Researcher: The target is a DUF1492 domain-containing protein from Eubacteriales.

Target sequence: MKHILEQYVDLQTEIKYLADKIDRVERRLYDLSHDMVSDSVTKGKKGKKPLGTVKISGFPEEEYSRNRNKLLLYRMKMDLFRDELTRKLLEVEEYIESIEDSRVRTIIRLRYIEGMTWQQVADYIGGEHTEDSVRKAAGRFFEKKQEKI

Starting minibinder: EIFSEKEIKKVKDLMKRLHRPLDRADERDDGDGDERSRADQEKLERAIEEIAAFFRLALSSKDEKFKRLFFRLLREI

The predicted pose of the binder on its target:
Amino acid sequence: MKHILEQYVDLQTEIKYLADKIDRVERRLYDLSHDMVSDSVTKGKKGKKPLGTVKISGFPEEEYSRNRNKLLLYRMKMDLFRDELTRKLLEVEEYIESIEDSRVRTIIRLRYIEGMTWQQVADYIGGEHTEDSVRKAAGRFFEKKQEKI
Amino acid sequence: EIFSEKEIKKVKDLMKRLHRPLDRADERDDGDGDERSRADQEKLERAIEEIAAFFRLALSSKDEKFKRLFFRLLREI
């Protein structure tokens, strides 16, 4: 069983990955629609088809339908993942509120809620903090609490 | 267990229908393609809604093993 903090970060990563997939499918659907319309208007029909017929015999209907179905599926997954992220945030916030050391709370919040790398956490806090020092401070906290991350 | 084995099988069958290639569309040689295509799209949309309902119920569960099963299924589709 992963630690609740790791579960939250993993879900954020899943959501970002899914968002990228949705973007790619939306662009592909746009391109399929607009390339066919632009091609029909700009090039005109060569050969036997008369002017005014806009039905395009070469339209990739199977590819369009597959991508539309993917989009429907990915949007469903995104709604479910975002709902779960909201629920997990409540658990993570309760966990962080129980941490007495305010510096450790800040490190944990930046790492696991804001999704920063250890280097980014160190840069944000500033001062003499380094990637190693913030990672070790969190590590000592988890070890003292007997939790594995 | 929130869902029976029958319900889990139904979800898996619906997921399989979602992943089935539409390349079998060329095996449909009936003359009323617009009504069939619209009917097929409506069946797909209903399947998506049914799957979403199952996953929402599963993801609200207090049983973490059960939630992890449905998260794995959700990732596969």

Modeller: All structures and binding effects here are predicted by computation, not measured in a laboratory.

Researcher: What does p.Leu18Phe do in the binder's first helix?

Modeller: Predicted binding is essentially unchanged, so the starting design remains the parent, the best so far. Leucine grazes the target's Leu73; phenylalanine rests against it and Asn69, without evident benefit.

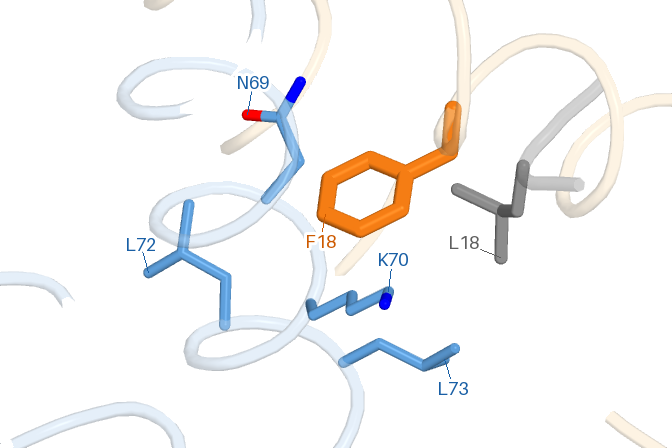
p.Leu18Phe near target Asn69 and Leu73, with the old side chain gray, the new orange and target residues blue. Each close-up shows one of several predicted models, with close polar atoms joined by dashes; some don't hold up in repeat predictions, and the text doesn't count them.

Researcher: And p.Leu18Arg + p.Leu59Tyr?

Modeller: The pair is predicted to diminish binding greatly and is dropped. The original leucines lie by the target's Leu73 and Leu80. Polar groups may suit these greasy spots poorly, but no reliable complex emerges to show it.

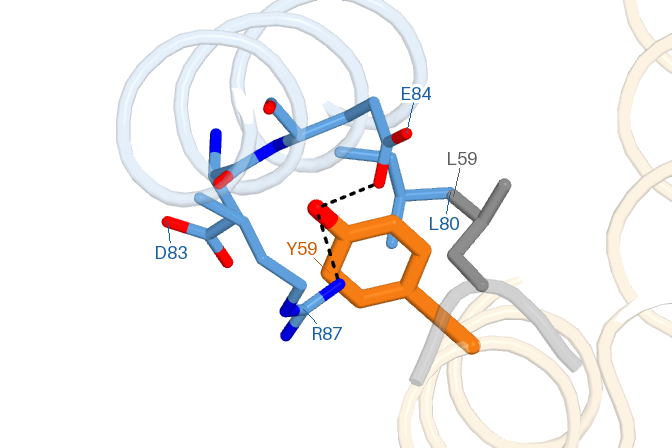
p.Leu59Tyr near target Leu80, Asp83, Glu84 and Arg87.

Researcher: What about p.Gln41His + p.Phe71Ile?

Modeller: This is computed to be strongly unfavorable, so the parent stays. Gln41, in the binder's second helix, hydrogen-bonds to target Arg68; Phe71, in its third, lies against target Phe81 and Glu84. The variant's placement is too uncertain to assign blame.

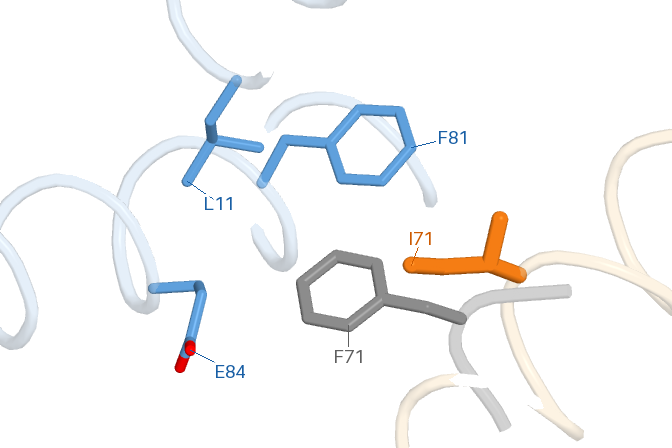
p.Phe71Ile laid onto the earlier pose, near target Leu11, Phe81 and Glu84.

Researcher: How does p.Phe55Tyr + p.Phe70Leu fare?

Modeller: It is predicted to boost binding greatly and becomes the parent. Tyrosine keeps phenylalanine's contact with target Leu80, which Leu70 also reaches, whereas Phe70 had no consistent partner. The binder repositions, its Glu45 gaining a salt bridge to target Arg68. This step cannot divide the credit.

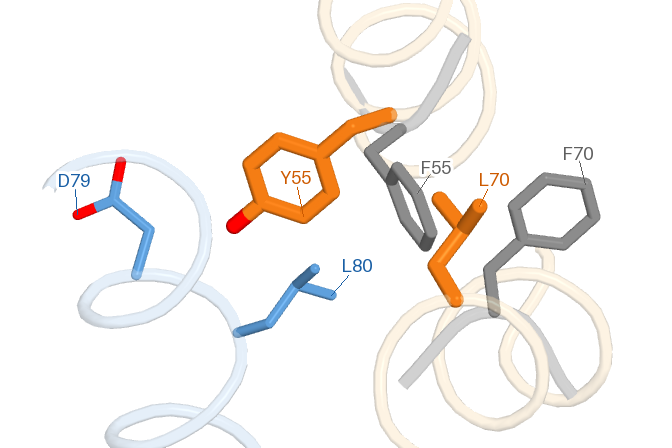
p.Phe55Tyr + p.Phe70Leu near target Asp79 and Leu80, with the old binder laid onto the new pose.

Researcher: What follows from p.Gln41Asp + p.Phe71Val?

Modeller: They are computed to be highly unfavorable and are discarded. Aspartate trades glutamine's hydrogen bonds with target Asn69 for a salt bridge to target Arg66. Valine misses target Leu11, which Phe71 reaches in this parent. Either change could be responsible.

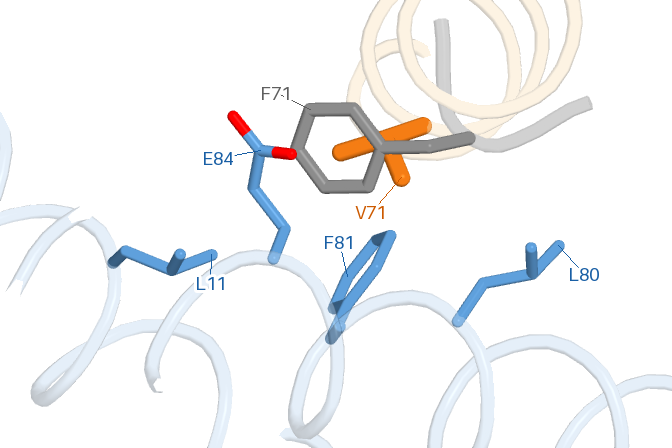
p.Phe71Val near target Leu11, Leu80, Phe81 and Glu84.

Researcher: And p.Arg38Tyr + p.Leu74Val?

Modeller: These are predicted to diminish binding sharply, and neither is kept. Arginine brushes the target's Glu61 and Glu62, while tyrosine finds no lasting partner. Valine exchanges target Met76 for Leu80 and loses leucine's backbone hydrogen bond with target Lys77. Both lost charge and shorter reach may matter.

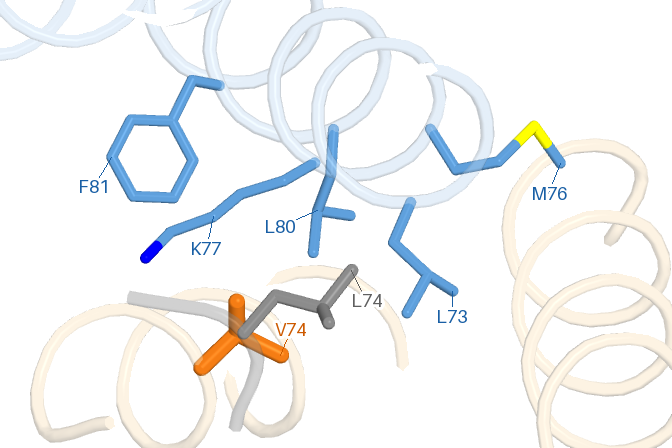
p.Leu74Val near target Met76, Lys77 and Leu80.

Researcher: What happens with p.Gln41Asp + p.Ile48Val?

Modeller: The combination is computed to be favorable and becomes the parent. Asp41 again bridges to target Arg66. Ile48 lay against target Asn69; valine lightly touches that residue, Leu72, Leu73 and Met76. Aspartate is evidently acceptable, which casts suspicion on the earlier Val71, though neither mutation is isolated here.

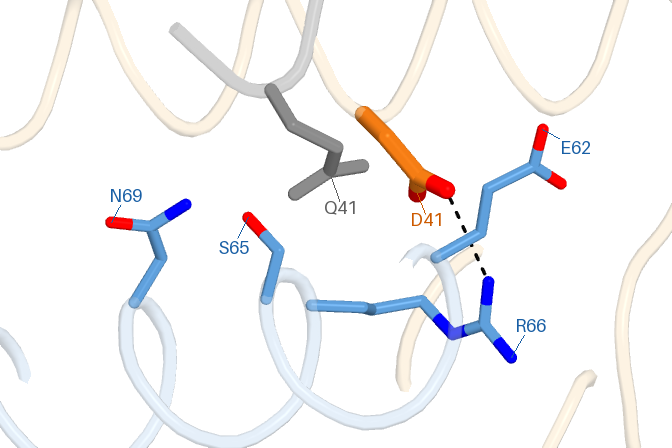
p.Gln41Asp near target Ser65, Arg66 and Asn69.

Researcher: What about p.Ile51Phe, in the second helix?

Modeller: It is predicted to boost binding and is carried forward. Isoleucine meets only the target's Met76, while phenylalanine spans Leu73, Met76 and Leu80. The broad ring probably buries more of this hydrophobic stripe.

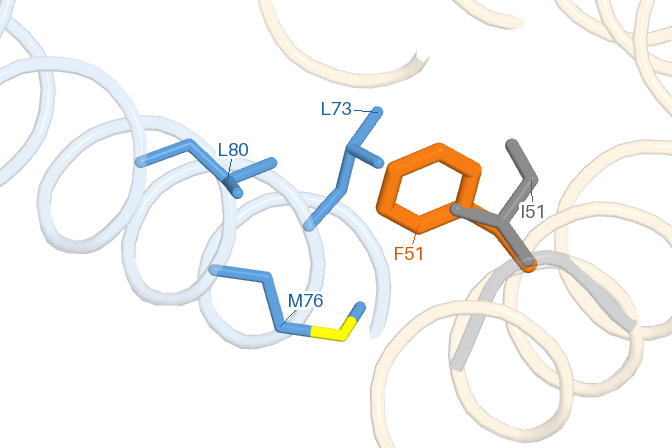
p.Ile51Phe near target Leu73, Met76 and Leu80.

Researcher: And p.Leu70Phe, restoring the original residue?

Modeller: The reversal is computed to be very unfavorable, so leucine stays. The ring touches target Leu80 more fully, but binder Lys67 loses that contact, and binder Arg68 loses its salt bridge to target Glu84. Extra bulk may disturb the third helix's seating.

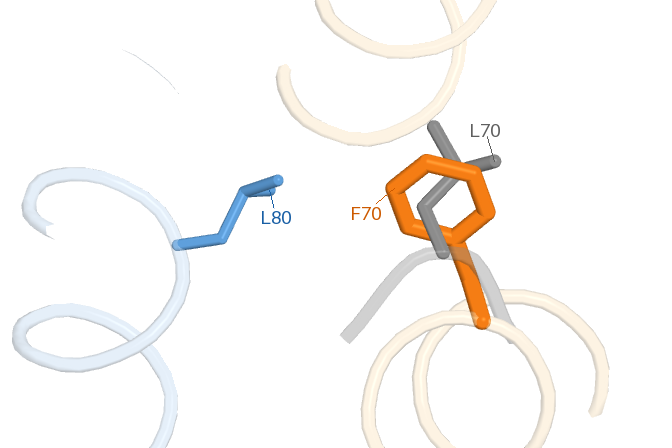
p.Leu70Phe near target Leu80.

Researcher: How about p.Asp26Val, in the first helix?

Modeller: It is computed to be roughly neutral, leaving the parent in place. Aspartate forms salt bridges with the target's Lys21 and Lys70 and a hydrogen bond with Tyr74; valine merely skims the latter two. Perhaps those bonds barely repay the cost of displacing water.

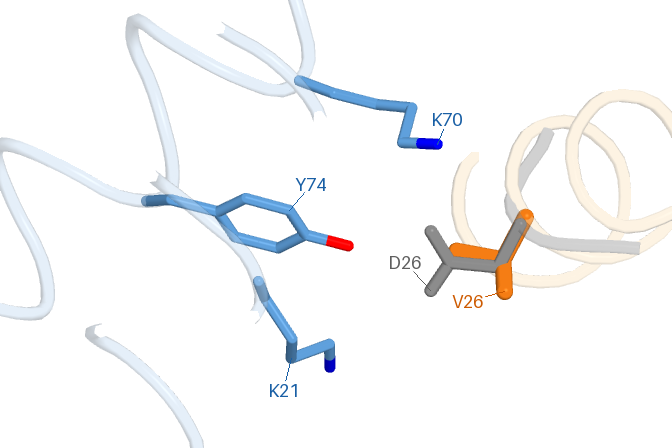
p.Asp26Val near target Lys21, Lys70 and Tyr74.

Researcher: And p.Asp32Ser, in a loop?

Modeller: Predicted binding hardly moves, and aspartate is retained. Both residues only graze target Glu62, so the position seems peripheral.

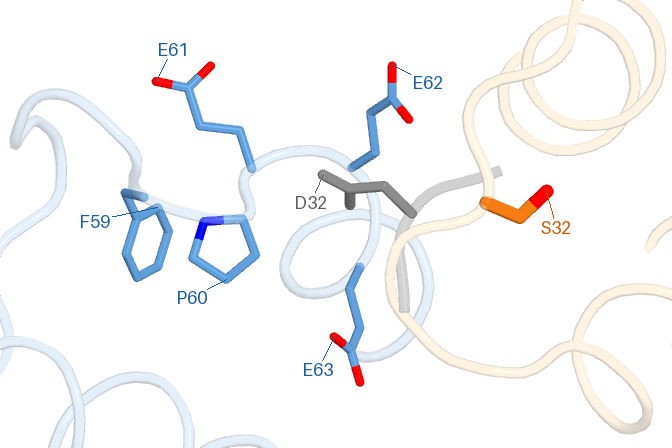
p.Asp32Ser near target Glu61, Glu62 and Glu63.

Researcher: What does p.Arg68Trp + p.Phe71Ile do?

Modeller: It is predicted to diminish binding and is set aside. Tryptophan still touches target Arg87 and removes a like-charge pairing there, but forfeits arginine's salt bridge to target Glu84. Isoleucine, like valine before, falls short of target Leu11.

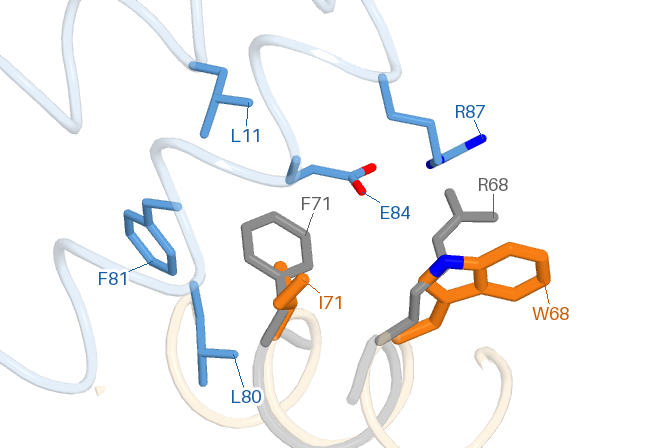
p.Arg68Trp + p.Phe71Ile near target Leu11, Glu84 and Arg87.

Researcher: And p.Phe71Leu alone?

Modeller: That is computed to be strongly unfavorable, so phenylalanine stays. Leucine keeps the target's Leu80, Phe81 and Glu84 but misses Leu11, and binder Arg68 loses its salt bridge. The ring's reach appears important, consistent with every smaller replacement tried here.

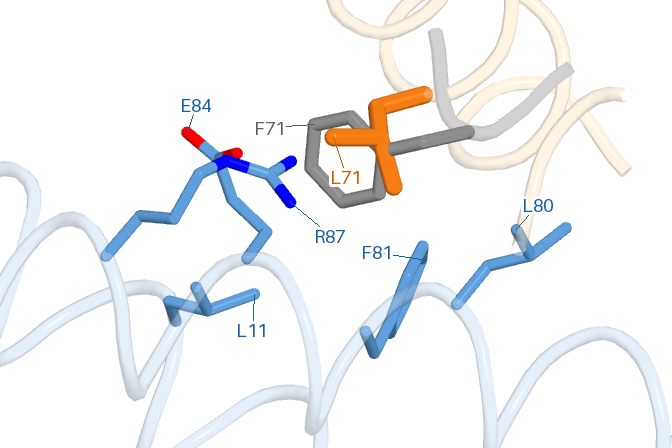
p.Phe71Leu near target Leu11, Leu80, Phe81 and Glu84.

Researcher: What comes of p.Asp41Gln + p.Leu70Ile?

Modeller: Together they are predicted to diminish binding substantially and are dropped. Glutamine gives up the salt bridge to target Arg66 and hydrogen-bonds to target Ser65. Isoleucine loses leucine's light touch on target Leu80. The whole binder also moves, obscuring each mutation's share.

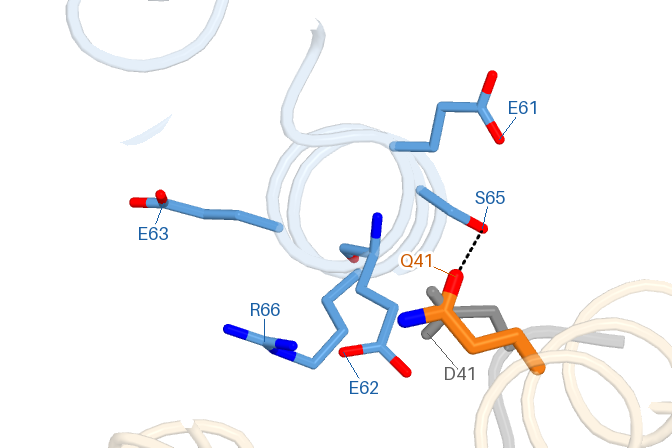
p.Asp41Gln near target Glu62, Ser65 and Arg66, with the old binder laid onto the new pose.

Researcher: And p.Arg28Gln + p.Val48Ser?

Modeller: This step is computed to be highly unfavorable, and the parent stands. Glutamine removes a like-charge pairing with target Arg66, but also the contact itself. Serine retains only target Asn69, losing valine's light contacts with Leu72, Leu73 and Met76. A polar group may fit poorly beside that patch.

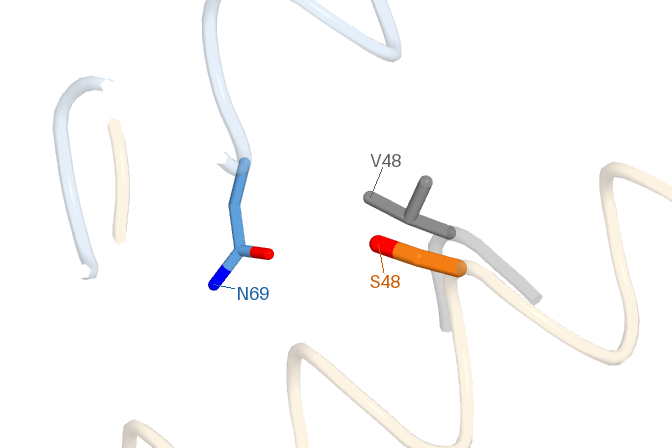
p.Val48Ser near target Asn69, with the old binder laid onto the new pose.

Researcher: What about p.Tyr55Leu?

Modeller: It is predicted to diminish binding greatly, so tyrosine remains. Tyrosine covers the target's Met76 and Leu80 and hydrogen-bonds to Asp79. Leucine keeps only Met76, and the binder settles differently. Both ring and hydroxyl may help hold it in position.

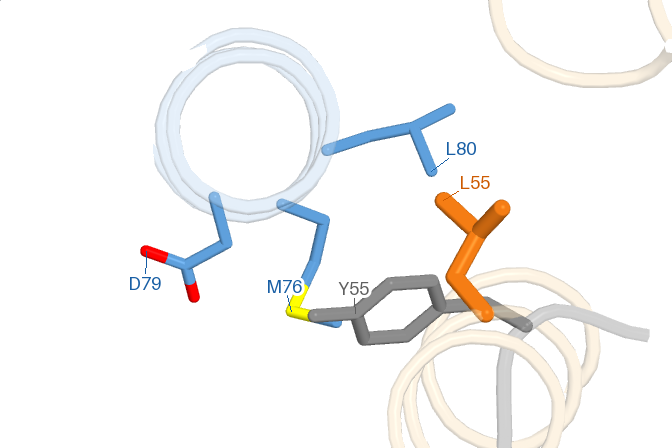
p.Tyr55Leu near target Met76, Asp79 and Leu80.

Researcher: How does p.Ala25Glu + p.Asp32Ala fare?

Modeller: The pair is computed to be unfavorable and is not adopted. Ala25 nestles against the target's Arg66 and Lys70; glutamate keeps only Lys70 and gains no salt bridge. Ala32 loses a faint contact with target Glu62. Serine was tolerated there, so position 25 is the likelier cause, though unproven.

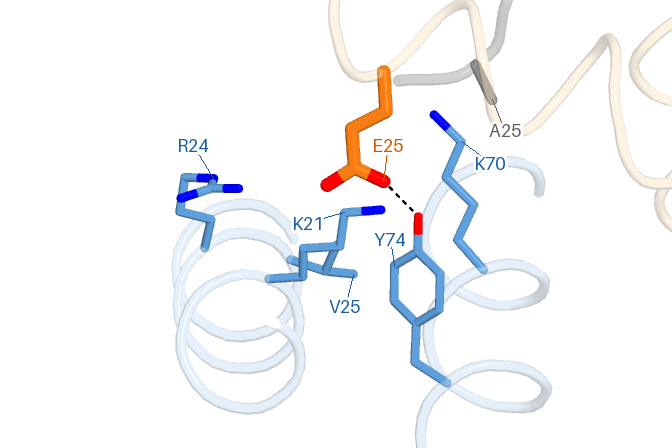
p.Ala25Glu near target Lys21, Lys70 and Tyr74, with the old binder laid onto the new pose.

Researcher: And p.Leu18Val?

Modeller: Valine is predicted to diminish binding, so leucine stays. The parent's Leu18 sits against target Leu73, which valine scarcely reaches, and binder Phe51 loses that contact too. Since phenylalanine was tolerated earlier, sufficient hydrophobic reach seems to matter.

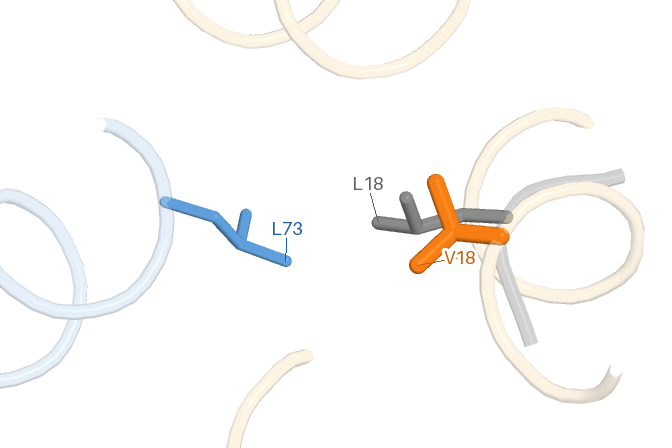
p.Leu18Val near target Leu73.

Researcher: Which design is best overall?

Modeller: The one carrying p.Gln41Asp + p.Ile48Val + p.Ile51Phe + p.Phe55Tyr + p.Phe70Leu. It is predicted to bind far better than the starting design, with a confidently modelled interface.

Final sequence: EIFSEKEIKKVKDLMKRLHRPLDRADERDDGDGDERSRADDEKLERAVEEFAAFYRLALSSKDEKFKRLLFRLLREI

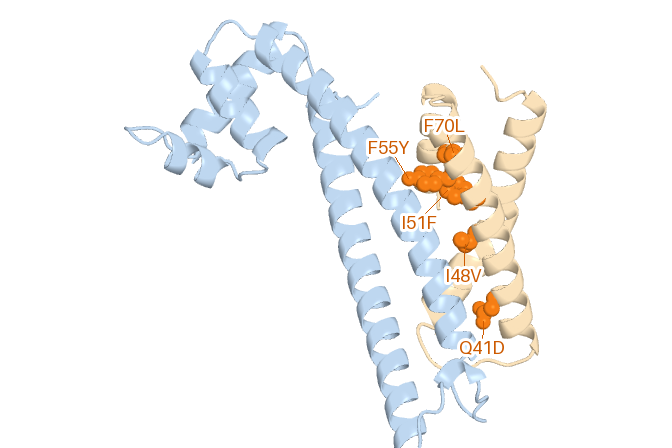
The final complex, with the target pale blue, the binder pale orange and side chains that differ from the start as orange spheres.

Researcher: What does this target want from a binder?

Modeller: The predictions favor aromatic coverage of its hydrophobic surface: binder Phe51 across target Leu73, Met76 and Leu80, Tyr55 adding a hydrogen bond to target Asp79, and Phe71 reaching target Leu11 and Phe81. They also favor leucine at binder position 70, where phenylalanine fares much worse, and at least leucine's reach at 18.

With less certainty, since these changed only in pairs, they favor binder Ala25, Val48 and Leu74, and complementary charges: Arg38 by target Glu62, Asp41 by target Arg66, and Arg68 by target Glu84. Binder positions 26 and 32 appear more forgiving. The predictions argue against shrinking the rings at 55 and 71 and, more tentatively, against placing polar groups beside the hydrophobic stripe at 18 or 48.